# Designing a minibinder against a SecDF P1 head subdomain protein

The target is a bacterial protein containing a SecDF P1 head subdomain.

Target sequence: MRIWPGQFNLYFAPALALALLCGCQTDKNKSAVAALRVHIEVTVPTATSQTVSILRSTPMLATILTEAILTEADIAGARIINAPGGFALQIQFNENAAWILEQYSAANPGKHFAIFGQWGEKLKDGRWLSAPLITRRIADGVLTFTPDASRDEMDNLVLGLNNVAQKIRKGQLKTFR

The starting binder has 63 residues: RRYIDFKEIFGDDANEYMREFLRLYREFRRNGGSLEELIRFARRRLSPRKFRLFLRQLEEVLR

Predicted structure:
């Protein structure tokens, strides 16, 4: 069946979309975003705390401050590293955030952080990833943990976190409060 | 290497007060914000003895 002359743009649109898809894979990687929130466990529930369930297979309850102590805006970089039994996430915080991480880790031995991540298109996917135990003061701004997620999910998270960090360094995003 | 001993200074409320203080600290560092706001935050919440301890530790951190 012949295409109407007024629908000539419809045939160009599929070809243009195909060319864009072939040329846009790198652009999709550069446009990926992600979020991360770090919360601190508290001993006694308050009006500013909430209880959450972490780890889907072996849930633990943690009572945490509702507001995050650190976010993705505080991250200088992220990567996946090899670890016994699979992989871990390694998060490097920037200088000011590293000092904040030091204060909370020094003040809260024996408690847990609680880490929430968001990834995927428009941040539609999200989950509590880990509740690492605070065993020592962290002075180097590095938080390492085994996430409750697949490798593919964390590849997307790390890509998005690094994109956000780069955009903040370039002044293309405002830092969050 | 230096840090503020928030547990000693603020006691059992340390995490909640630390969060608000560190928000003000970020504004101070990022934007050249007011050191006075940091000091006023602590003055409103601490006894005179704890406030003097806070100021000493803050001075060491900022040096």
């Amino acid at each position: 069946m012949r295409i109407w002359p007024g629908q000539f743009n419809l045939y160009f649109a599929p070809a243009l979309a195909l060319a864009l898809l072939c040329g846009c894979q790198t652009d999709k990687n550069k446009s990926a975003v992600a979020a991360l929130r770090v919360h601190i466990e508290v001993t006694v529930p308050t009006a500013t705390s909430q209880t959450v369930s972490i780890l889907r297979s072996t849930p633990m309850l943690a009572t945490i401050l509702t507001e995050a102590i650190l976010t993705e805006a505080d991250i200088a970089g992220a990567r996946i590293i090899n670890a016994p039994g699979g992989f871990a996430l390694q998060i490097q915080f920037n200088e000011n955030a590293a000092w904040i991480l030091e204060q909370y880790s020094a003040a809260n031995p024996g408690k847990h952080f609680a880490i929430f991540g968001q990834w995927g298109e428009k941040l539609k996917d999200g989950r509590w990833l880990s509740a690492p135990l605070i065993t020592r003061r962290i002075a180097d701004g590095v938080l390492t943990f085994t996430p409750d997620a697949s490798r593919d999910e964390m590849d997307n998270l790390v890509l998005g976190l690094n994109n956000v960090a780069q955009k903040i360094r370039k002044g293309q995003l405002k830092t969050f409060r | 290497r230096r840090y503020i001993d928030f547990k000693e200074i603020f006691g059992d409320d340390a995490n909640e007060y630390m969060r608000e203080f560190l928000r003000l600290y970020r504004e101070f560092r990022r934007n050249g914000g007011s050191l006075e706001e940091l000091i006023r935050f602590a003055r409103r919440r601490l006894s005179p003895r704890k406030f003097r301890l806070f100021l000493r530790q803050l001075e060491e951190v900022l040096r």

The site centres on a target helix bearing W99, I100, Q103 and Y104, flanked by I40, L65 and the acidic E67 and D74. The binder meets it mainly with its N-terminal loop and helix 2. All structures and outcomes here are computed predictions, with nothing measured. Each variant is compared with the baseline, the best design so far, and swaps always name binder residues.

## 1. M18S

Problem: What does M18S do in helix 2?

Solution: It is expected to reduce affinity, so the baseline stays. M18 lies against target Q103 and Y104, whereas the serine variant cannot be placed reliably. A short polar side chain probably leaves that surface uncovered.

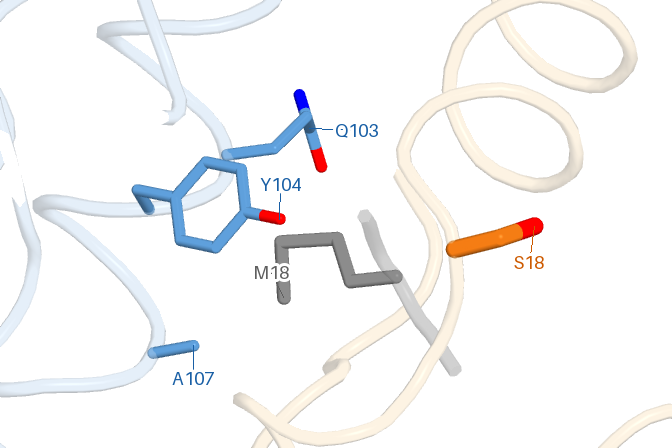
M18S beside target Q103, Y104 and A107, with the old side chain gray, the new one orange and target residues blue. These views use one predicted model apiece and draw its polar contacts as dashes; some don't hold up in repeat predictions, and the text doesn't count them.

## 2. I4Q+N15S+R19K

Problem: How does I4Q+N15S+R19K fare, spanning the opening loop and helix 2?

Solution: The predicted effect is negative, and the swaps are dropped. In the baseline, I4 touches target W99, N15 hydrogen-bonds to target N108, and R19 forms a salt bridge with target E67. The variant has no dependable pose, and no single swap can be blamed.

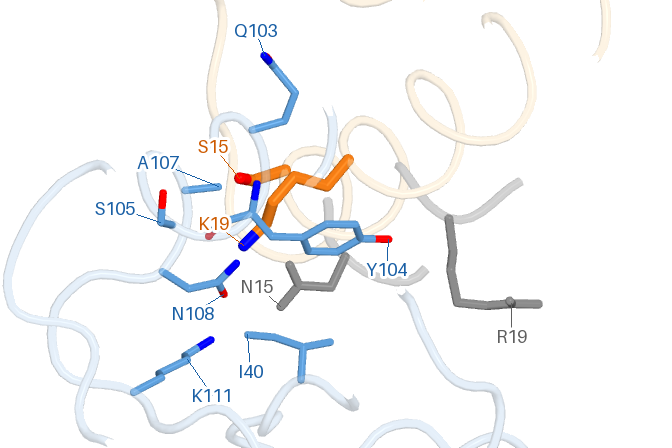
N15S and R19K laid onto the earlier pose, near target I40, Y104 and N108.

## 3. F6L

Problem: What follows from F6L in helix 1?

Solution: This variant is expected to be a weaker binder and is set aside. F6 rests on target Q103, and with leucine the binding position becomes uncertain. Leucine is also hydrophobic, so the ring's size or flat shape may matter.

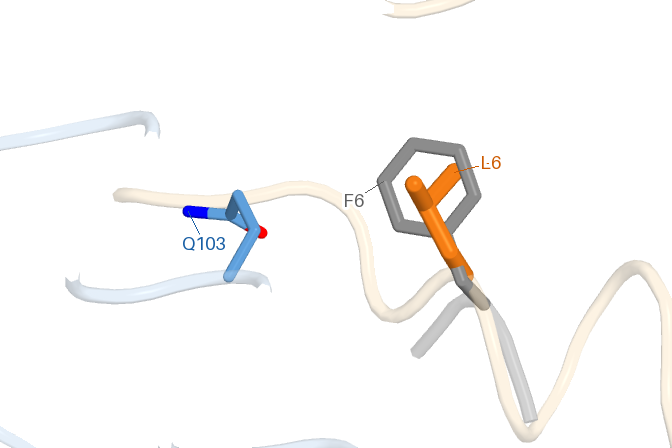
F6L laid onto the earlier pose, beside target Q103.

## 4. L22R

Problem: What happens with L22R, midway along helix 2?

Solution: The modelled interface deteriorates, leaving the baseline unchanged. L22 nestles among target W99, I100 and Y104, while the arginine variant finds no convincing fit. Burying a charge among these largely nonpolar groups is probably costly.

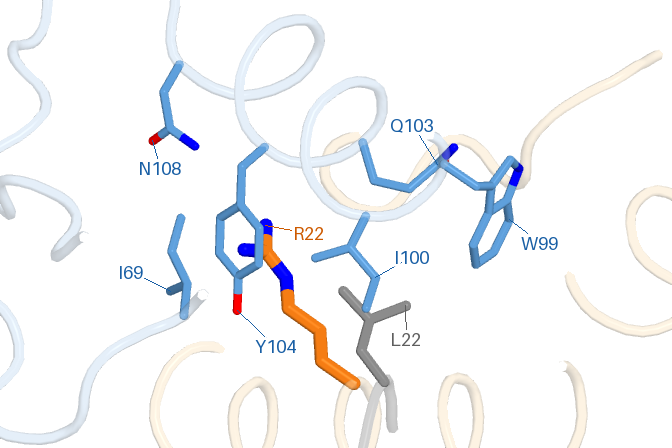
L22R laid onto the earlier pose, near target W99, I100 and Y104.

## 5. F6E+E16F+L22H

Problem: What does F6E+E16F+L22H do across helices 1 and 2?

Solution: It is expected to reduce affinity and is not kept. No reliable pose emerges. Two hydrophobic contact residues turn polar, and phenylalanine cannot make E16's hydrogen bonds to target T46 and T48. Any of these could contribute.

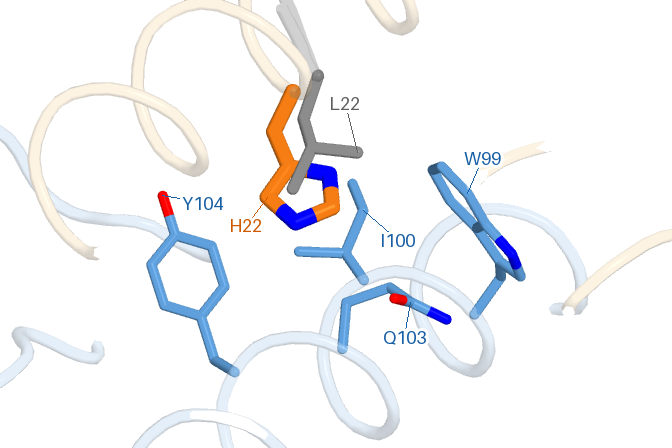
L22H beside target W99, I100, Q103 and Y104.

## 6. Y3L+R23K+R29K

Problem: How does Y3L+R23K+R29K affect the opening loop and helix 2?

Solution: The modelled interface improves, and this becomes the baseline. Y3 touched target A106 and R137; L3 touches E102, Q103 and R137. K23 forms a salt bridge with target E67, where R23 had no lasting contact. K29 only grazes target N96, which R29 lay against, and binder R1 gains contact with target W99. The new charge pair and loop packing may both help, but neither is tested alone.

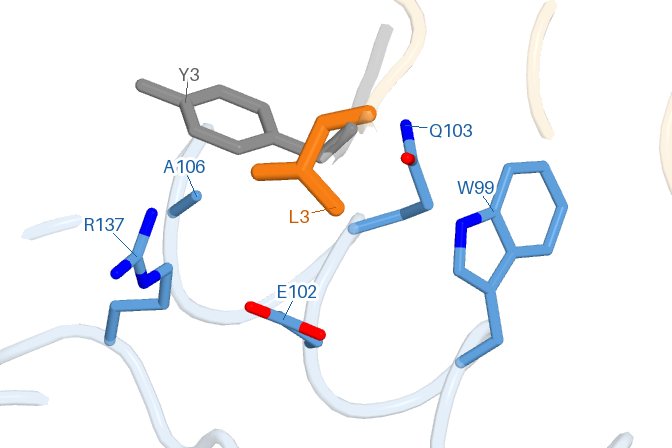
Y3L near target E102, Q103, A106 and R137.

## 7. R1L

Problem: What does R1L do at the N-terminus?

Solution: Predicted affinity is essentially unchanged, so R1 stays. It leans on target W99, whereas L1 just brushes target E102 and R137. Elsewhere, binder R30 gains a salt bridge to target D74 and binder E16 loses its hydrogen bond to target T48, among other shifts that may cancel out.

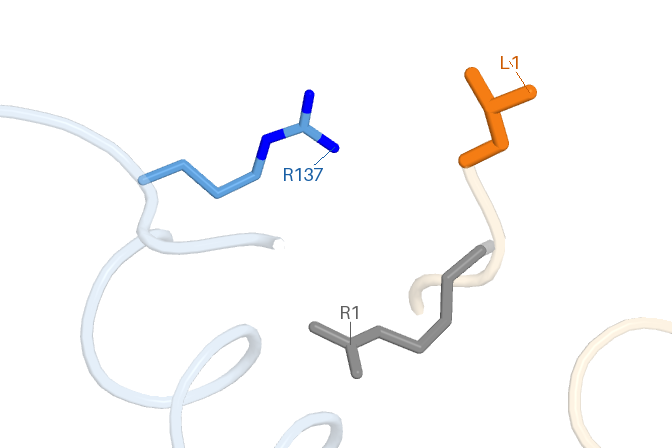
R1L near target R137, with the old binder laid onto the new pose.

## 8. M18L+Y25I+K29Q

Problem: What comes of M18L+Y25I+K29Q, all in helix 2?

Solution: The predicted effect is negative, and the baseline stands. The variant's placement is uncertain. Branched side chains replace M18, on target Q103 and Y104, and Y25, on target W99, and may fit less well. K29 had little contact to lose, though the three effects cannot be separated.

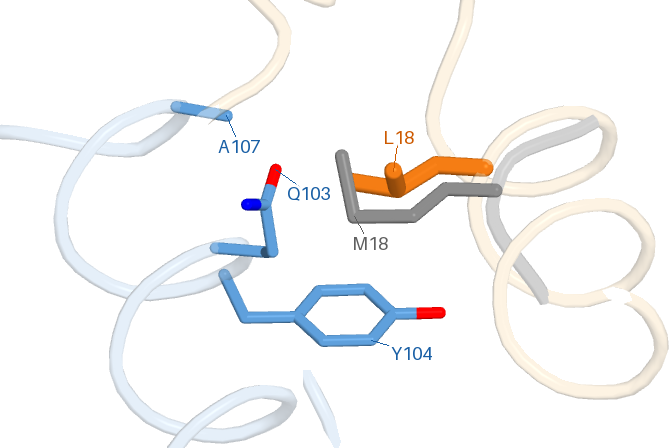
M18L beside target Q103, Y104 and A107.

## 9. L22F

Problem: How does the binder respond to L22F?

Solution: It is expected to be a much stronger binder and becomes the baseline. F22 keeps leucine's contacts with target W99, I100 and Y104 and adds Q103, although binder R26 loses touch with target I100. The larger nonpolar ring probably fills this aromatic-lined patch more completely.

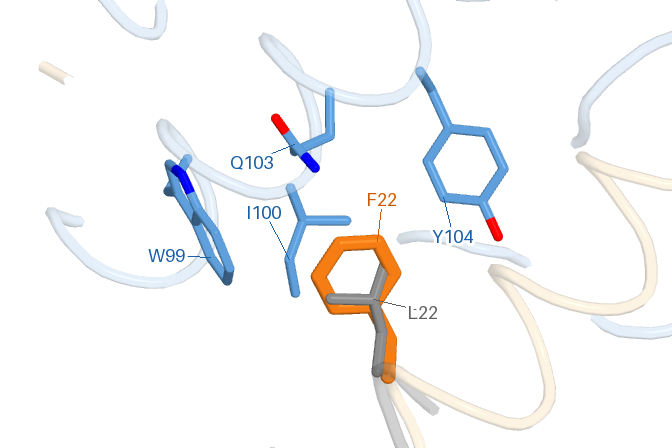
L22F among target W99, I100, Q103 and Y104.

## 10. L3P+M18Y+Y25K

Problem: What is the effect of L3P+M18Y+Y25K, in the opening loop and helix 2?

Solution: The modelled interface deteriorates sharply, and the variant is discarded. It has no trustworthy pose. Proline constrains the loop where L3 meets target E102 and Q103, tyrosine adds bulk where M18 meets target Q103, Y104 and A107, and lysine replaces a ring on target W99. Each is a plausible cause.

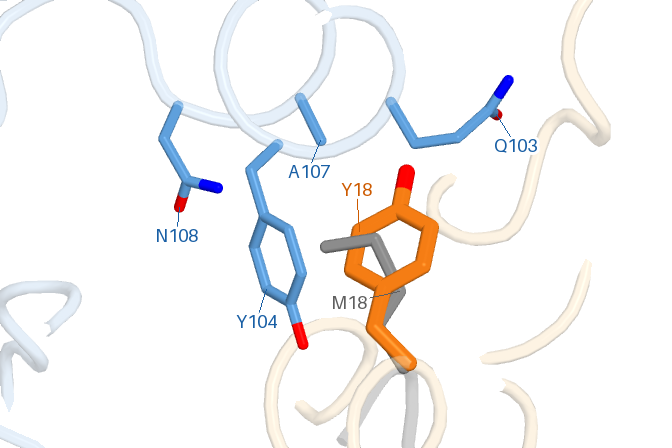
M18Y near target Q103, Y104, A107 and N108.

## 11. F22Y

Problem: What does F22Y, which adds one hydroxyl group, change?

Solution: It is expected to reduce affinity, so F22 remains. Tyrosine touches the same target residues, W99, I100, Q103 and Y104, but binder F6 loses contact with Q103. The hydroxyl may be costly to bury or may nudge its neighbours aside.

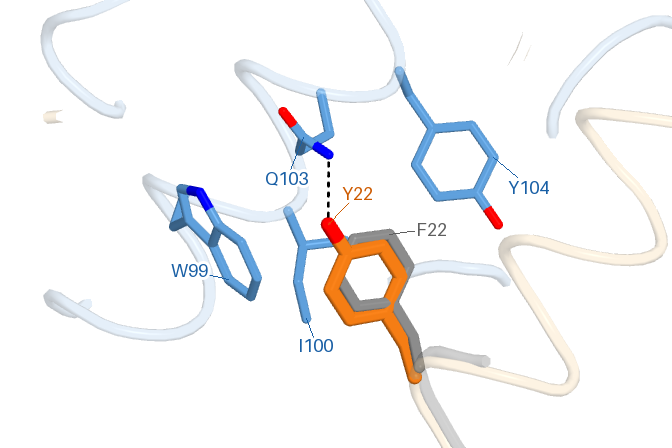
F22Y among target W99, I100, Q103 and Y104.

## 12. M18W

Problem: How does M18W fare?

Solution: The predicted effect is strongly negative, and M18 is retained. Tryptophan keeps target Y104 and A107 but loses Q103. Binder N15 also loses its hydrogen bond to target N108, while binder R26 regains target I100. Since serine fares poorly too, this position seems to suit methionine's intermediate size and flexibility.

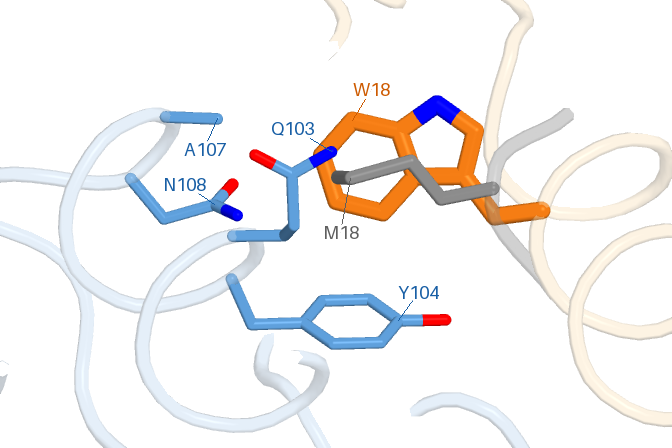
M18W near target Q103, Y104, A107 and N108.

## 13. N15A

Problem: What follows from N15A, early in helix 2?

Solution: It is expected to enhance affinity and joins the baseline. N15 touches target I40 and Y104 and hydrogen-bonds to target N108 and the E41 backbone. A15 keeps only I40, while binder K7 gains contact with target A107. Fewer contacts do not explain the gain; perhaps alanine stabilizes the helix, or those hydrogen bonds scarcely repay the cost of displacing water.

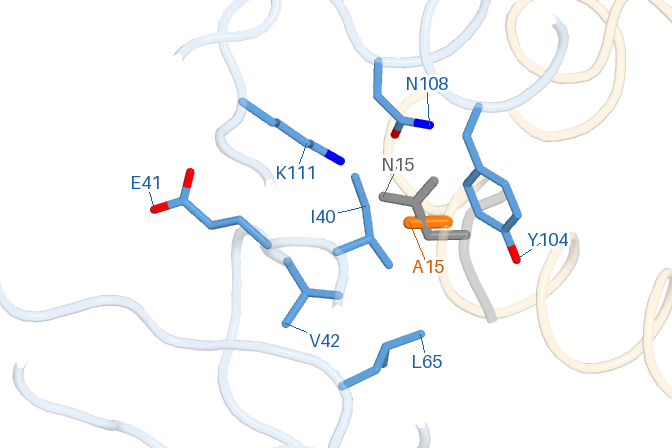
N15A near target I40, E41, Y104 and N108.

## 14. V61Y

Problem: What does V61Y do in helix 4?

Solution: This variant is expected to be a much weaker binder, so V61 stays. Both side chains touch target W99, and the contacts leave the loss unexplained. Tyrosine may be too bulky where the binder's helices meet the target.

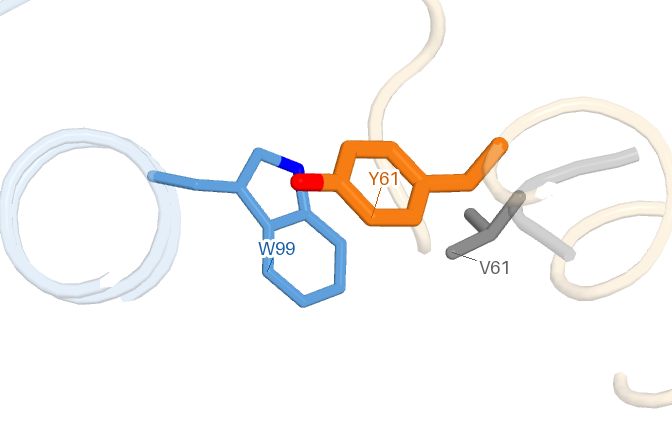
V61Y beside target W99.

## 15. R2K+R19H+A42G

Problem: What comes of R2K+R19H+A42G, in the opening loop and helices 2 and 3?

Solution: The modelled interface improves, and all three swaps enter the baseline. K2 preserves R2's backbone hydrogen bond to target W99. H19 trades R19's salt bridge with target E67 for a hydrogen bond, still touching target L65 and bonding through its backbone to target Y104. Binder position 42 has no persistent target contact either way, and binder D13 gains a hydrogen bond to target T43. Which swap helps is unresolved.

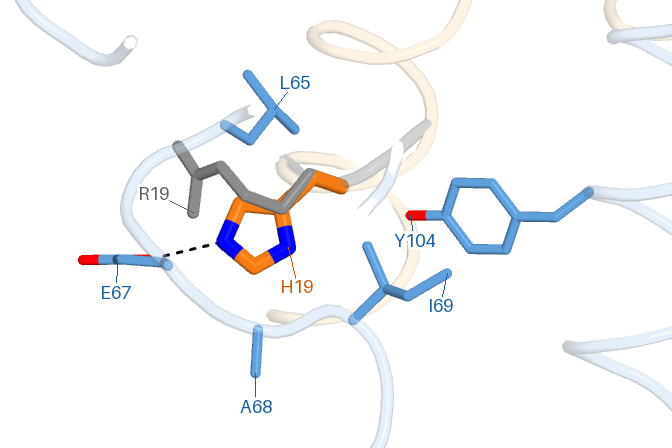
R19H near target L65, E67 and Y104.

## 16. L3I

Problem: How does L3I affect the opening loop?

Solution: The predicted effect is neutral, and L3 stays. Both isomers rest against target E102 and Q103, suggesting that this spot tolerates either branching pattern.

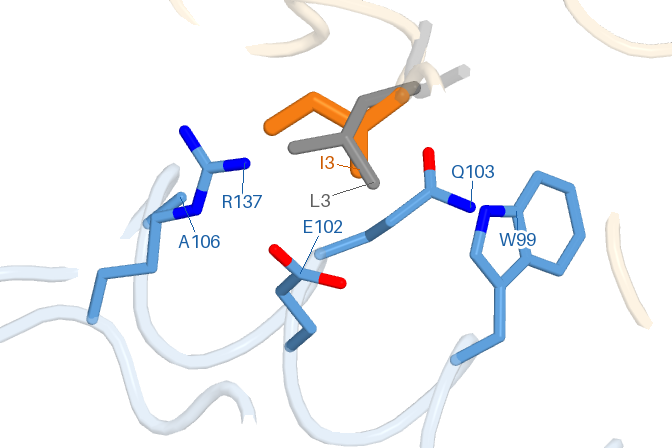
L3I near target E102, Q103 and R137.

## What this target wants

The best design carries R2K+Y3L+N15A+R19H+L22F+R23K+R29K+A42G. It is expected to bind much more strongly than the starting design, and its interface is modelled with confidence.

Final sequence: RKLIDFKEIFGDDAAEYMHEFFKLYREFKRNGGSLEELIRFGRRRLSPRKFRLFLRQLEEVLR

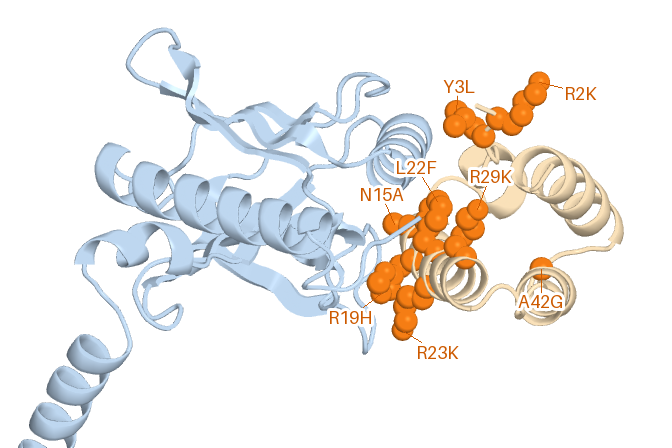
The final complex, with the target pale blue, the binder pale orange and side chains that differ from the start as orange spheres.

The predictions favor a closely fitted nonpolar face over target W99, I100, Q103 and Y104. On the binder, that means phenylalanine at 22, methionine at 18, phenylalanine at 6 and valine at 61. Binder Y25 also covers target W99, though it is only changed alongside other swaps.

Around this core, the models favor alanine at binder position 15, against target I40, and accept leucine or isoleucine at 3. The binder's opening loop makes backbone hydrogen bonds to target W99 and Q103. At the polar rim, binder H19 and K23 engage target E67, binder R26 pairs with target D74, and binder E16 bonds to target T48, although their separate contributions are untested.

On the binder, the predictions argue against a charge or ring hydroxyl at 22, serine or tryptophan at 18, leucine at 6 and tyrosine at 61. Extra bulk is favored only where it appears to fit, as with phenylalanine at 22.